The target is NTF2-related export protein from Rhabditomorpha.

Target sequence: MATDLDRLDEEICKEASSFTKIFYDAMDRKRDKINYLYCDSGSTLVWNGNAVSGCDNIFKFISSLPETDHHLVSVDVQRVNAGLPGSPDLLTVTTAGNVTLGGTVHGFTHTFILMIEDGKYKVRSERFRYVD

Starting binder sequence: SRLRRVAEEILEVARRYGFESLVREPLERFVERAERRGIERLAAAHLSDILADMRRFGPAYINGINFRFVDDQ

Predicted starting complex, target first:
């Protein structure tokens, strides 16, 4: 019913808000912990068109980046049913804002596909690009 | 404007998938607020990524009625 759908929207908004706070806090201030946010079973990153596969490789790539400071402007979250009965739902989270990377400010847009792994939403794939 | 063109594409896709009524008002509010804040380029990029996901997932995409600025109360 409409009440049940409204409650689900509140829940996924809370999940997206919690995830984005944890993710960008890790990226900006706890980068040695960020690999725990990625799916062990398989994950991908596309960073300004550069593809990186696997959580170990993603961690190495992120560790090589200069210090970052993200300021979010907008967030959107959608539930995606994958189209099959019994399939776990995915969340898509899209953020936009500004990031200072190594002292240079860029606009950005960032998209995550999140899956539950070991009871927590983890990054299955992400795309990040500058908006300049 | 590019922002309004992307928003119109989102509505077209939502109409084809059968959930335009859930998207129209939140999207229009987002666009108007982005214009008032002078961040049309960033907002257009944000919506373009959402549109790409809508096209990728097809009718499995549930809704987009939470187009939100972070500083919404």
């Amino acid at each position: 019913m409409a009440t049940d759908l409204d409650r689900l929207d509140e829940e996924i908004c809370k999940e997206a808000s919690s995830f984005t706070k944890i993710f960008y806090d890790a990226m900006d201030r706890k980068r040695d912990k960020i690999n725990y946010l990625y799916c062990d079973s398989g994950s991908t990153l596309v960073w300004n068109g550069n593809a990186v596969s696997g959580c170990d490789n993603i961690f190495k790539f992120i560790s090589s980046l200069p210090e970052t400071d993200h300021h979010l402007v907008s967030v959107d979250v959608q539930r995606v049913n994958a189209g099959l009965p019994g399939s776990p739902d995915l969340l898509t989270v899209t953020t936009a804002g500004n990031v200072t990377l190594g002292g240079t400010v860029h606009g950005f847009t960032h998209t995550f596909i999140l899956m539950i792994e070991d009871g927590k939403y983890k990054v299955r794939s992400e795309r990040f690009r500058y908006v300049d | 404007s590019r922002l309004r063109r992307v928003a119109e594409e989102i509505l077209e896709v939502a109409r084809r998938y059968g959930f335009e009524s859930l998207v129209r008002e939140p999207l229009e509010r987002f666009v108007e607020r982005a214009e008032r804040r002078g961040i049309e380029r960033l907002a257009a990029a944000h919506l373009s990524d959402i549109l790409a996901d809508m096209r990728r997932f097809g009718p499995a995409y549930i809704n987009g009625i939470n187009f939100r600025f972070v500083d919404d109360q």

All structures and binding outcomes here come from computation rather than experiment.

## Round 1: L42M

L42M, in binder helix 3, is predicted to bind more weakly than the starting design, which remains the baseline. Leucine rests against target V73, A96, G97 and V131. Methionine loses V131, and binder H46 loses target V75. The branched side chain probably fills this nonpolar patch better than the longer, flexible one.

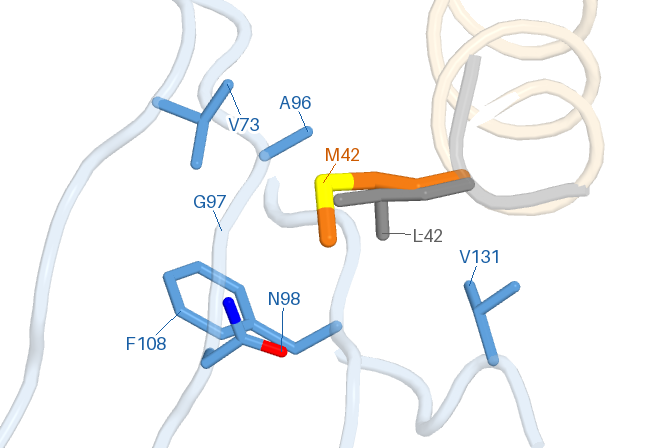
L42M near target V73, A96, G97 and V131, with the old side chain gray, the new one orange and target residues blue. Throughout, dashed lines are the polar contacts of just the one model drawn; the text counts only contacts that most of the models share.

## Round 2: R41H and N63Q

R41H in helix 3 and N63Q in helix 4 together come out behind in the prediction. Histidine preserves arginine's contacts with target V131 and D132, but position 63 loses its backbone hydrogen bond to target Q78. The salt bridge from binder D53 to target R127 also disappears. Neither replacement can be blamed separately.

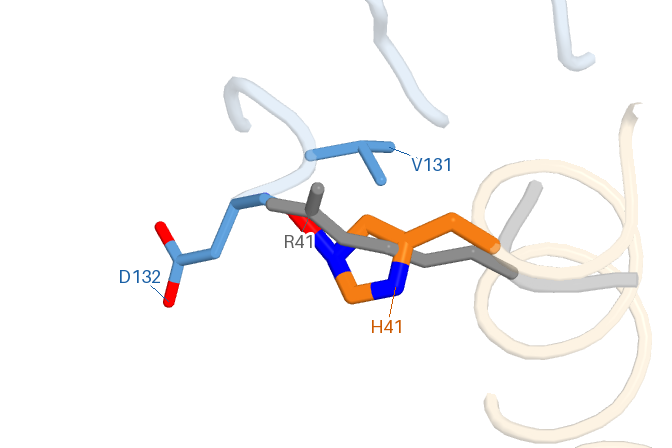
R41H beside target V131 and D132.

## Round 3: N66H

N66H, in the binder's C-terminal loop, leaves the prediction about level, and the baseline stands. Asparagine hydrogen-bonds to the backbone of target V77, whereas histidine bonds to target D9 and lies against C13. Binder G64 loses its backbone bond to target Q78, so the exchanges may cancel.

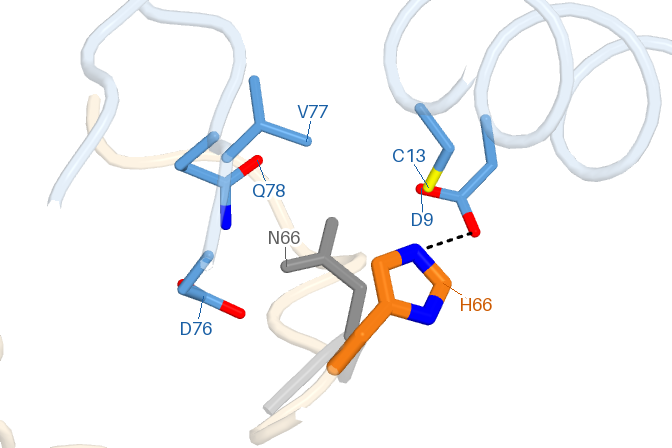
N66H among target D9, C13, D76 and V77.

## Round 4: N66R

At the same loop position, N66R is predicted to bind more tightly and becomes the baseline. Arginine gives up target V77 for a salt bridge with D9, on a target helix. Binder H46 also gains a hydrogen bond to target D76. Since histidine reaches D9 without benefit, a full positive charge may be what counts.

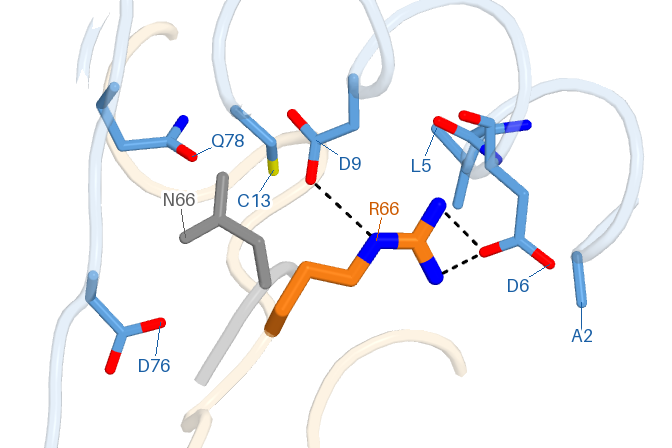
N66R with target D6, D9, C13 and D76.

## Round 5: G64R and V70A

Combining G64R in helix 4 with V70A in the loop roughly ties the baseline by the score, and neither is kept. R64 forms a salt bridge with target D6. A70 retains the backbone hydrogen bond to target V73 but no longer reaches S74 or V75. An added charge pair could be offsetting lost packing, or both effects could be small.

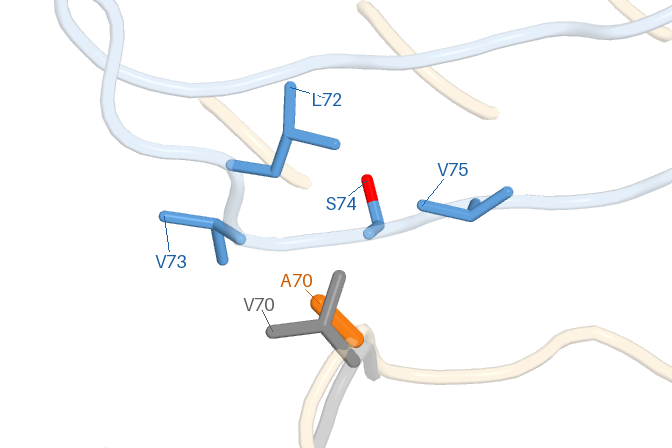
V70A along target L72, V73, S74 and V75.

## Round 6: F69T

The loop replacement F69T brings a large predicted loss. Phenylalanine lies against target V73, while threonine only grazes V73 and S74. Neighboring binder V70 also loses its packing with target S74 and V75. The aromatic ring plausibly covers a nonpolar spot and helps seat the loop along the target strand.

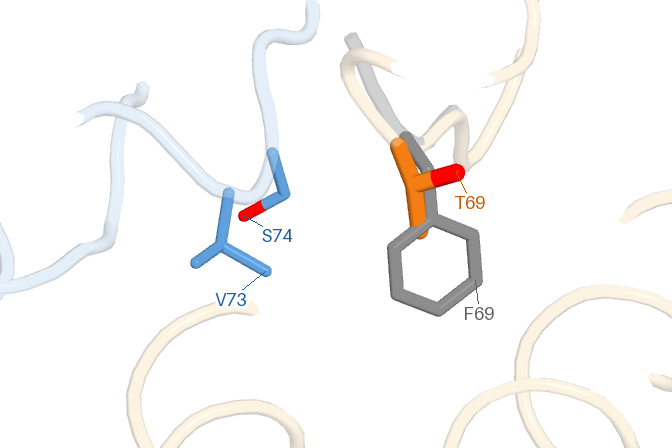
F69T next to target V73 and S74.

## Round 7: R66N and V70L

With R66N and V70L, both in the loop, the design is far inferior by the score. Returning to asparagine removes the salt bridge with target D9. Leucine keeps the backbone bond to target V73 but loses S74, and binder H46 parts from target V75 and D76. Undoing round 4 probably contributes, though this pair alone cannot apportion the cost.

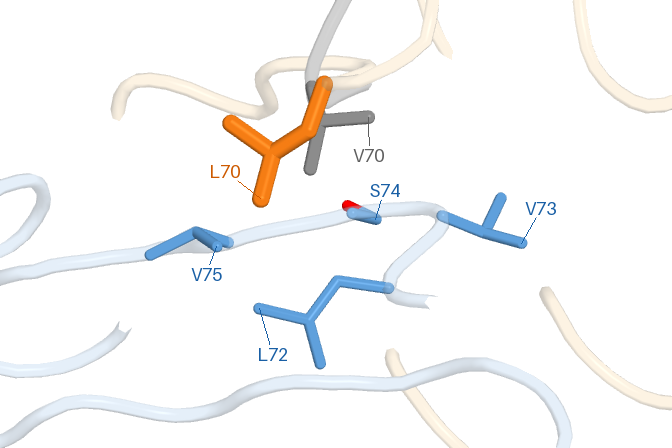
V70L beside target L72, V73, S74 and V75.

## Round 8: F57I

F57I, in helix 3, comes out far behind in the prediction. Phenylalanine spans target V80, in a loop, and T92, in a strand; isoleucine reaches only V80. Both side chains are hydrophobic, which suggests that this site needs the ring's reach and flat shape as well.

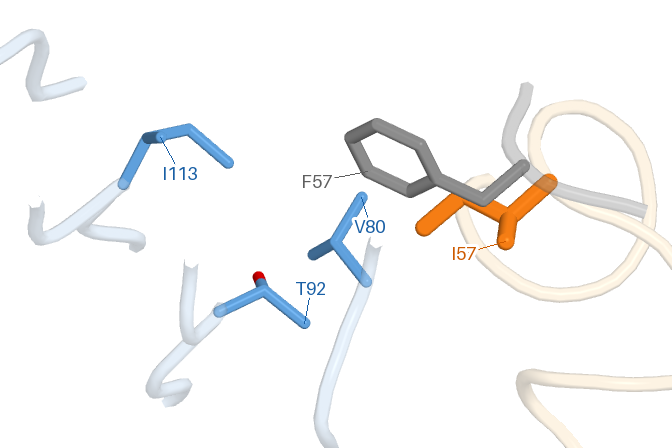
F57I near target V80, T92 and I113.

## Round 9: R66D

Placing aspartate in the loop with R66D is predicted to weaken binding greatly. The salt bridge to target D9 vanishes, leaving position 66 without a stable partner, and binder R41 loses target D132. Repulsion from the acidic D9 is a reasonable inference, consistent with arginine ranking above asparagine and histidine here.

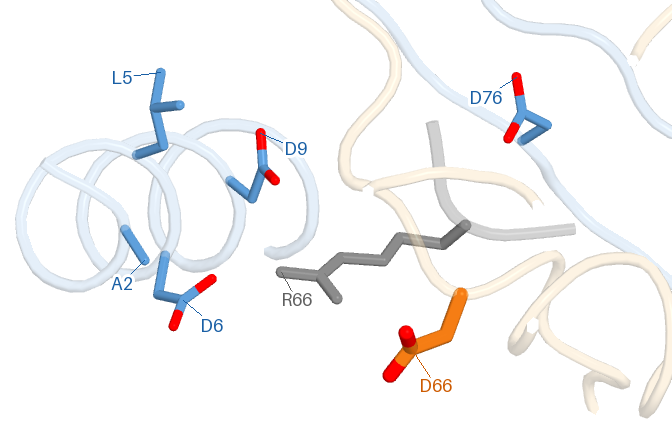
R66D with target D6, D9 and D76.

## Round 10: F67N

F67N, the next position along the loop, is inferior by the score. Phenylalanine engages target D76 through a backbone hydrogen bond; asparagine instead bonds to target S74 and rests against D76. Binder H46 loses its own bond to D76 and its contact with target V75. The ring may help indirectly, by organizing the nearby binder structure.

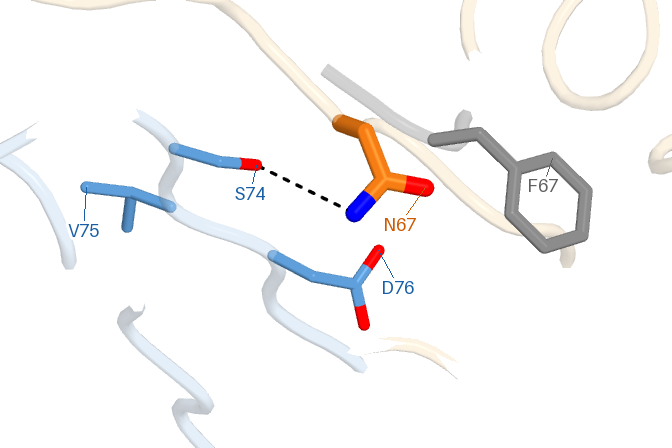
F67N alongside target S74, V75 and D76.

## Round 11: V70L

On its own, the loop replacement V70L produces a large predicted loss. The backbone bond to target V73 survives, but packing against V73 and S74 does not, and binder H46 no longer lies against target V75 and D76. Leucine seems too bulky to sit as valine does. This replacement could account for much of the result in round 7.

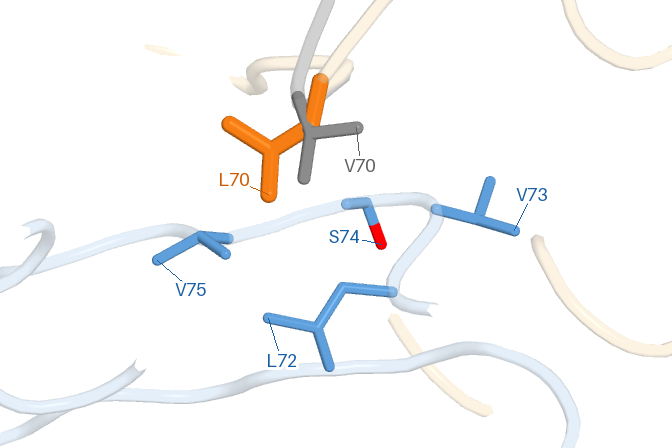
V70L against the target stretch from L72 to V75.

## Round 12: F30L and D49P

F30L in helix 2 and D49P in helix 3 are together predicted to bind far more weakly. L30 loses the contact with target S74. P49 lacks aspartate's hydrogen bond to target T109 and only skims the sheet. Proline cannot donate a backbone hydrogen bond and may distort this central helix, but its effect is not isolated.

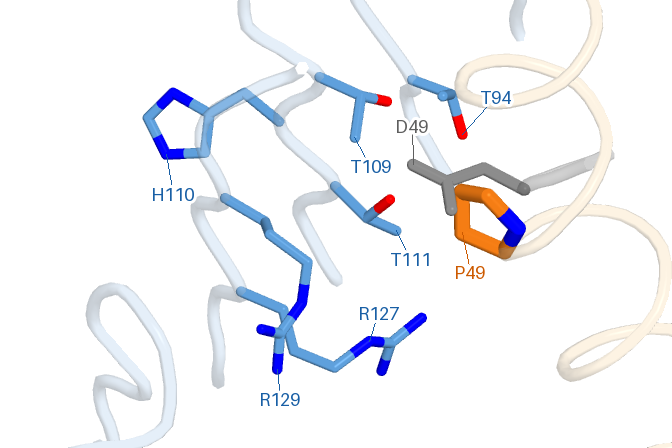
D49P over target T94, T109, T111 and R127.

## Round 13: A60Y and F67N

Pairing A60Y in helix 4 with F67N in the loop puts the design behind in the prediction. Tyrosine reaches target N81 and L84, where alanine has no lasting contact. N67 keeps the backbone bond to target D76, yet binder H46 again loses its bond to that residue. Whatever tyrosine adds, it does not rescue a design carrying F67N.

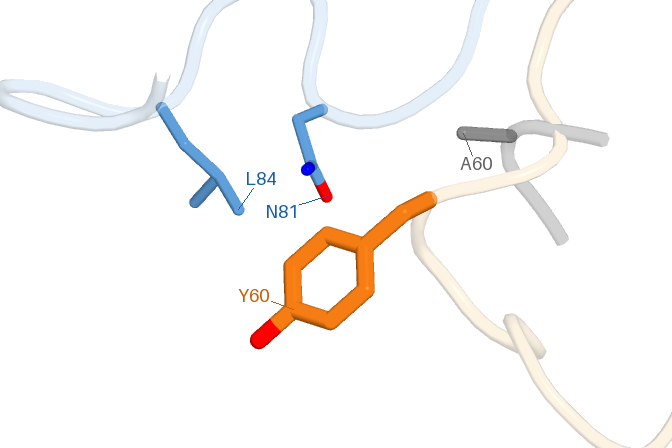
A60Y beside target N81 and L84.

## Round 14: L42R and A45V

L42R and A45V, both in helix 3, are far inferior by the score. The variant cannot be placed reliably on the target, so its contacts are unknown. In the baseline, L42 occupies the patch around target V73 and A96, and A45 sits against target T109 and V131. Burying a charge or crowding a close approach could each be responsible.

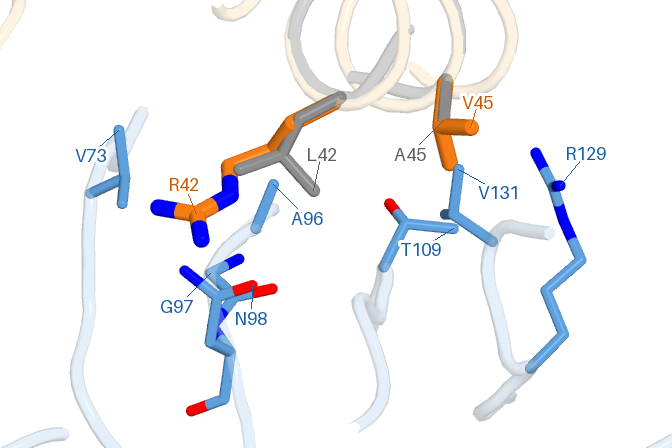
L42R and A45V laid onto the earlier design's pose, near target V73, A96, T109 and V131.

## Round 15: L42H and G64R

A predicted loss follows from combining L42H in helix 3 with G64R in helix 4. Histidine hydrogen-bonds to target N98 and the G97 backbone but gives up V73, A96 and V131. R64 again pairs with target D6. Lost hydrophobic packing is the likelier cause, given round 1, although neither replacement is tested alone.

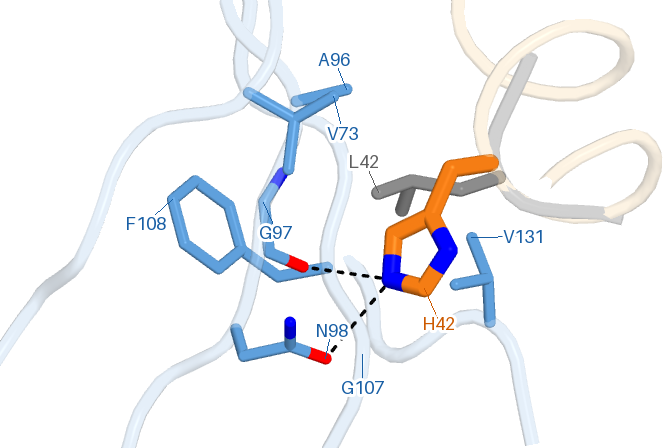
L42H among target V73, A96, G97, N98 and V131.

## Round 16: R37Y and F67Y

R37Y in helix 2 plus F67Y in the loop falls far behind in the prediction. Position 37 loses only a glancing contact with target V73, and Y67 retains the backbone bond to target D76. Elsewhere, binder H46 and R41 lose hydrogen bonds to target D76 and D132, respectively. Contacts at the replaced positions do not explain so large a drop.

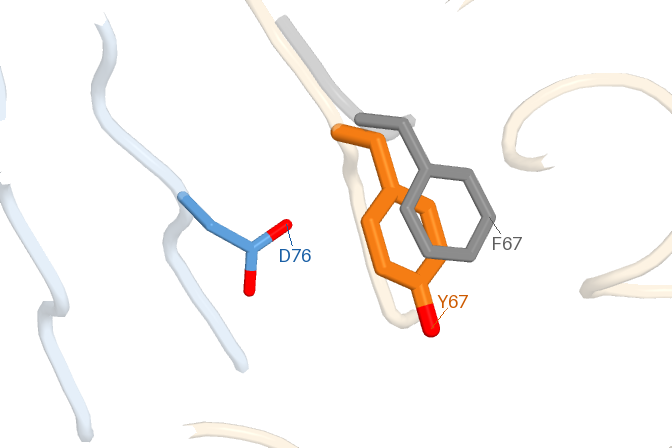
F67Y next to target D76.

## Round 17: D49E and D53L

D49E and D53L, a turn apart on helix 3, come out ahead in the prediction and join N66R in the baseline. Previously, D49 hydrogen-bonds to target T109 while D53 pairs with target R127. Now the longer E49 takes over that salt bridge, bonds to target T111 and lies against T94 and T109, while L53 covers T111. Binder R56 also no longer sits near the like-charged R127. The pair appears to preserve charge pairing while adding nonpolar contact, but neither replacement earns the credit alone.

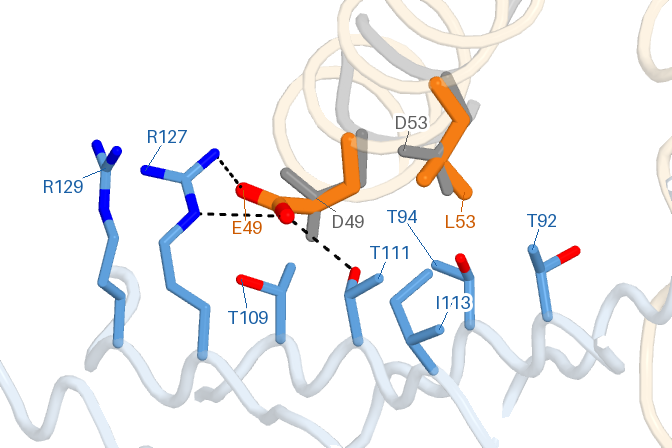
D49E and D53L over target T94, T109, T111 and R127.

## Round 18: R41Y

R41Y, in helix 3, makes little predicted difference and is not carried forward. Arginine lies against target V131 and D132 and bonds to the D132 backbone, whereas tyrosine merely brushes N98 and V131. Those contacts at the end of the target chain may be worth little, or a gained contact between binder F30 and target S74 may compensate.

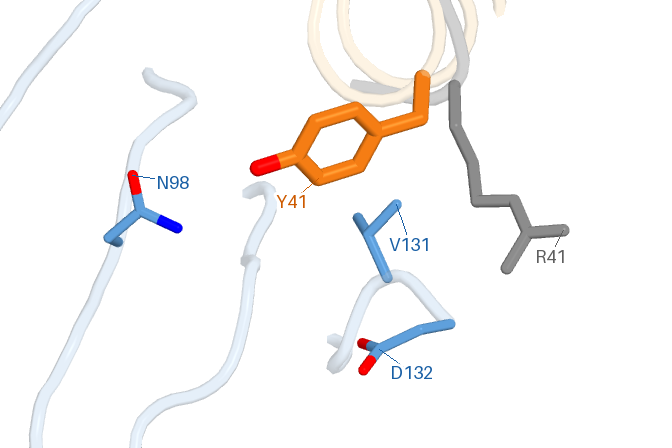
R41Y near target N98, V131 and D132.

## Round 19: F57S and F69Q

F57S in helix 3 with F69Q in the loop is predicted to bind more weakly. Serine abandons the hydrophobic cluster of target V80, L90 and I113, and glutamine makes only faint contact with target V73 and S74. Binder L53 also loses target T111. The direction agrees with rounds 6 and 8, though the contacts do not explain why removing both rings costs less against this baseline.

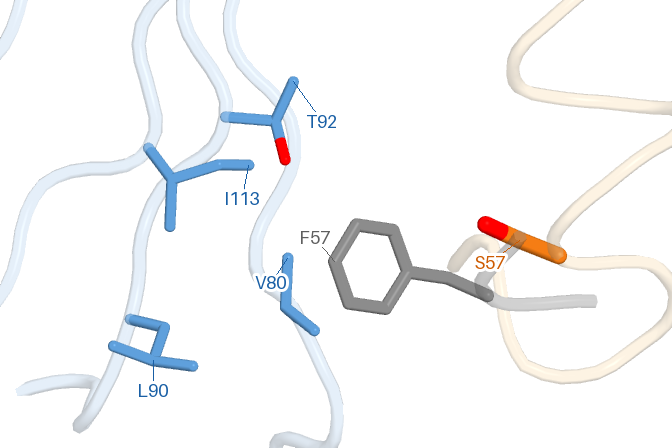
F57S with target V80, L90, T92 and I113.

## The resulting design

The best design comes from round 17 and carries D49E, D53L and N66R. It is far superior to the start by the score, and its interface is predicted with confidence.

Final binder sequence: SRLRRVAEEILEVARRYGFESLVREPLERFVERAERRGIERLAAAHLSEILALMRRFGPAYINGIRFRFVDDQ

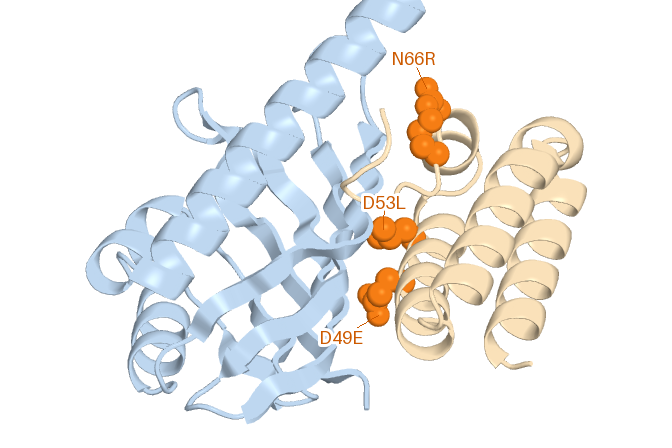
The whole final complex, with the target pale blue, the binder pale orange and the side chains from D49E, D53L and N66R as orange spheres.

## What the predictions favor

On binder helix 3, the predictions favor leucine at 42 for the patch of target V73, A96 and V131, and phenylalanine at 57 for target V80, L90 and I113. Between them, they prefer glutamate at 49 together with leucine at 53, addressing target R127 and T111. Binder H46 bonds to target S74 and D76 and loses contacts in many inferior variants, but is never itself replaced. Position 41 looks more tolerant.

In the binder loop, they favor arginine at 66 opposite target D9, phenylalanines at 67 and 69, and a compact valine at 70. The backbone at binder positions 68 and 70 pairs with the target strand at V75 and V73.

The single replacements argue against an acid at 66, leucine at 70, methionine at 42, and giving up the rings at 57, 67 or 69. Polar or charged residues at 42 and proline within helix 3 also look unfavorable, though that evidence comes from paired replacements. New hydrogen bonds or salt bridges bring no predicted gain in the variants that sacrifice hydrophobic packing at 42 or 70.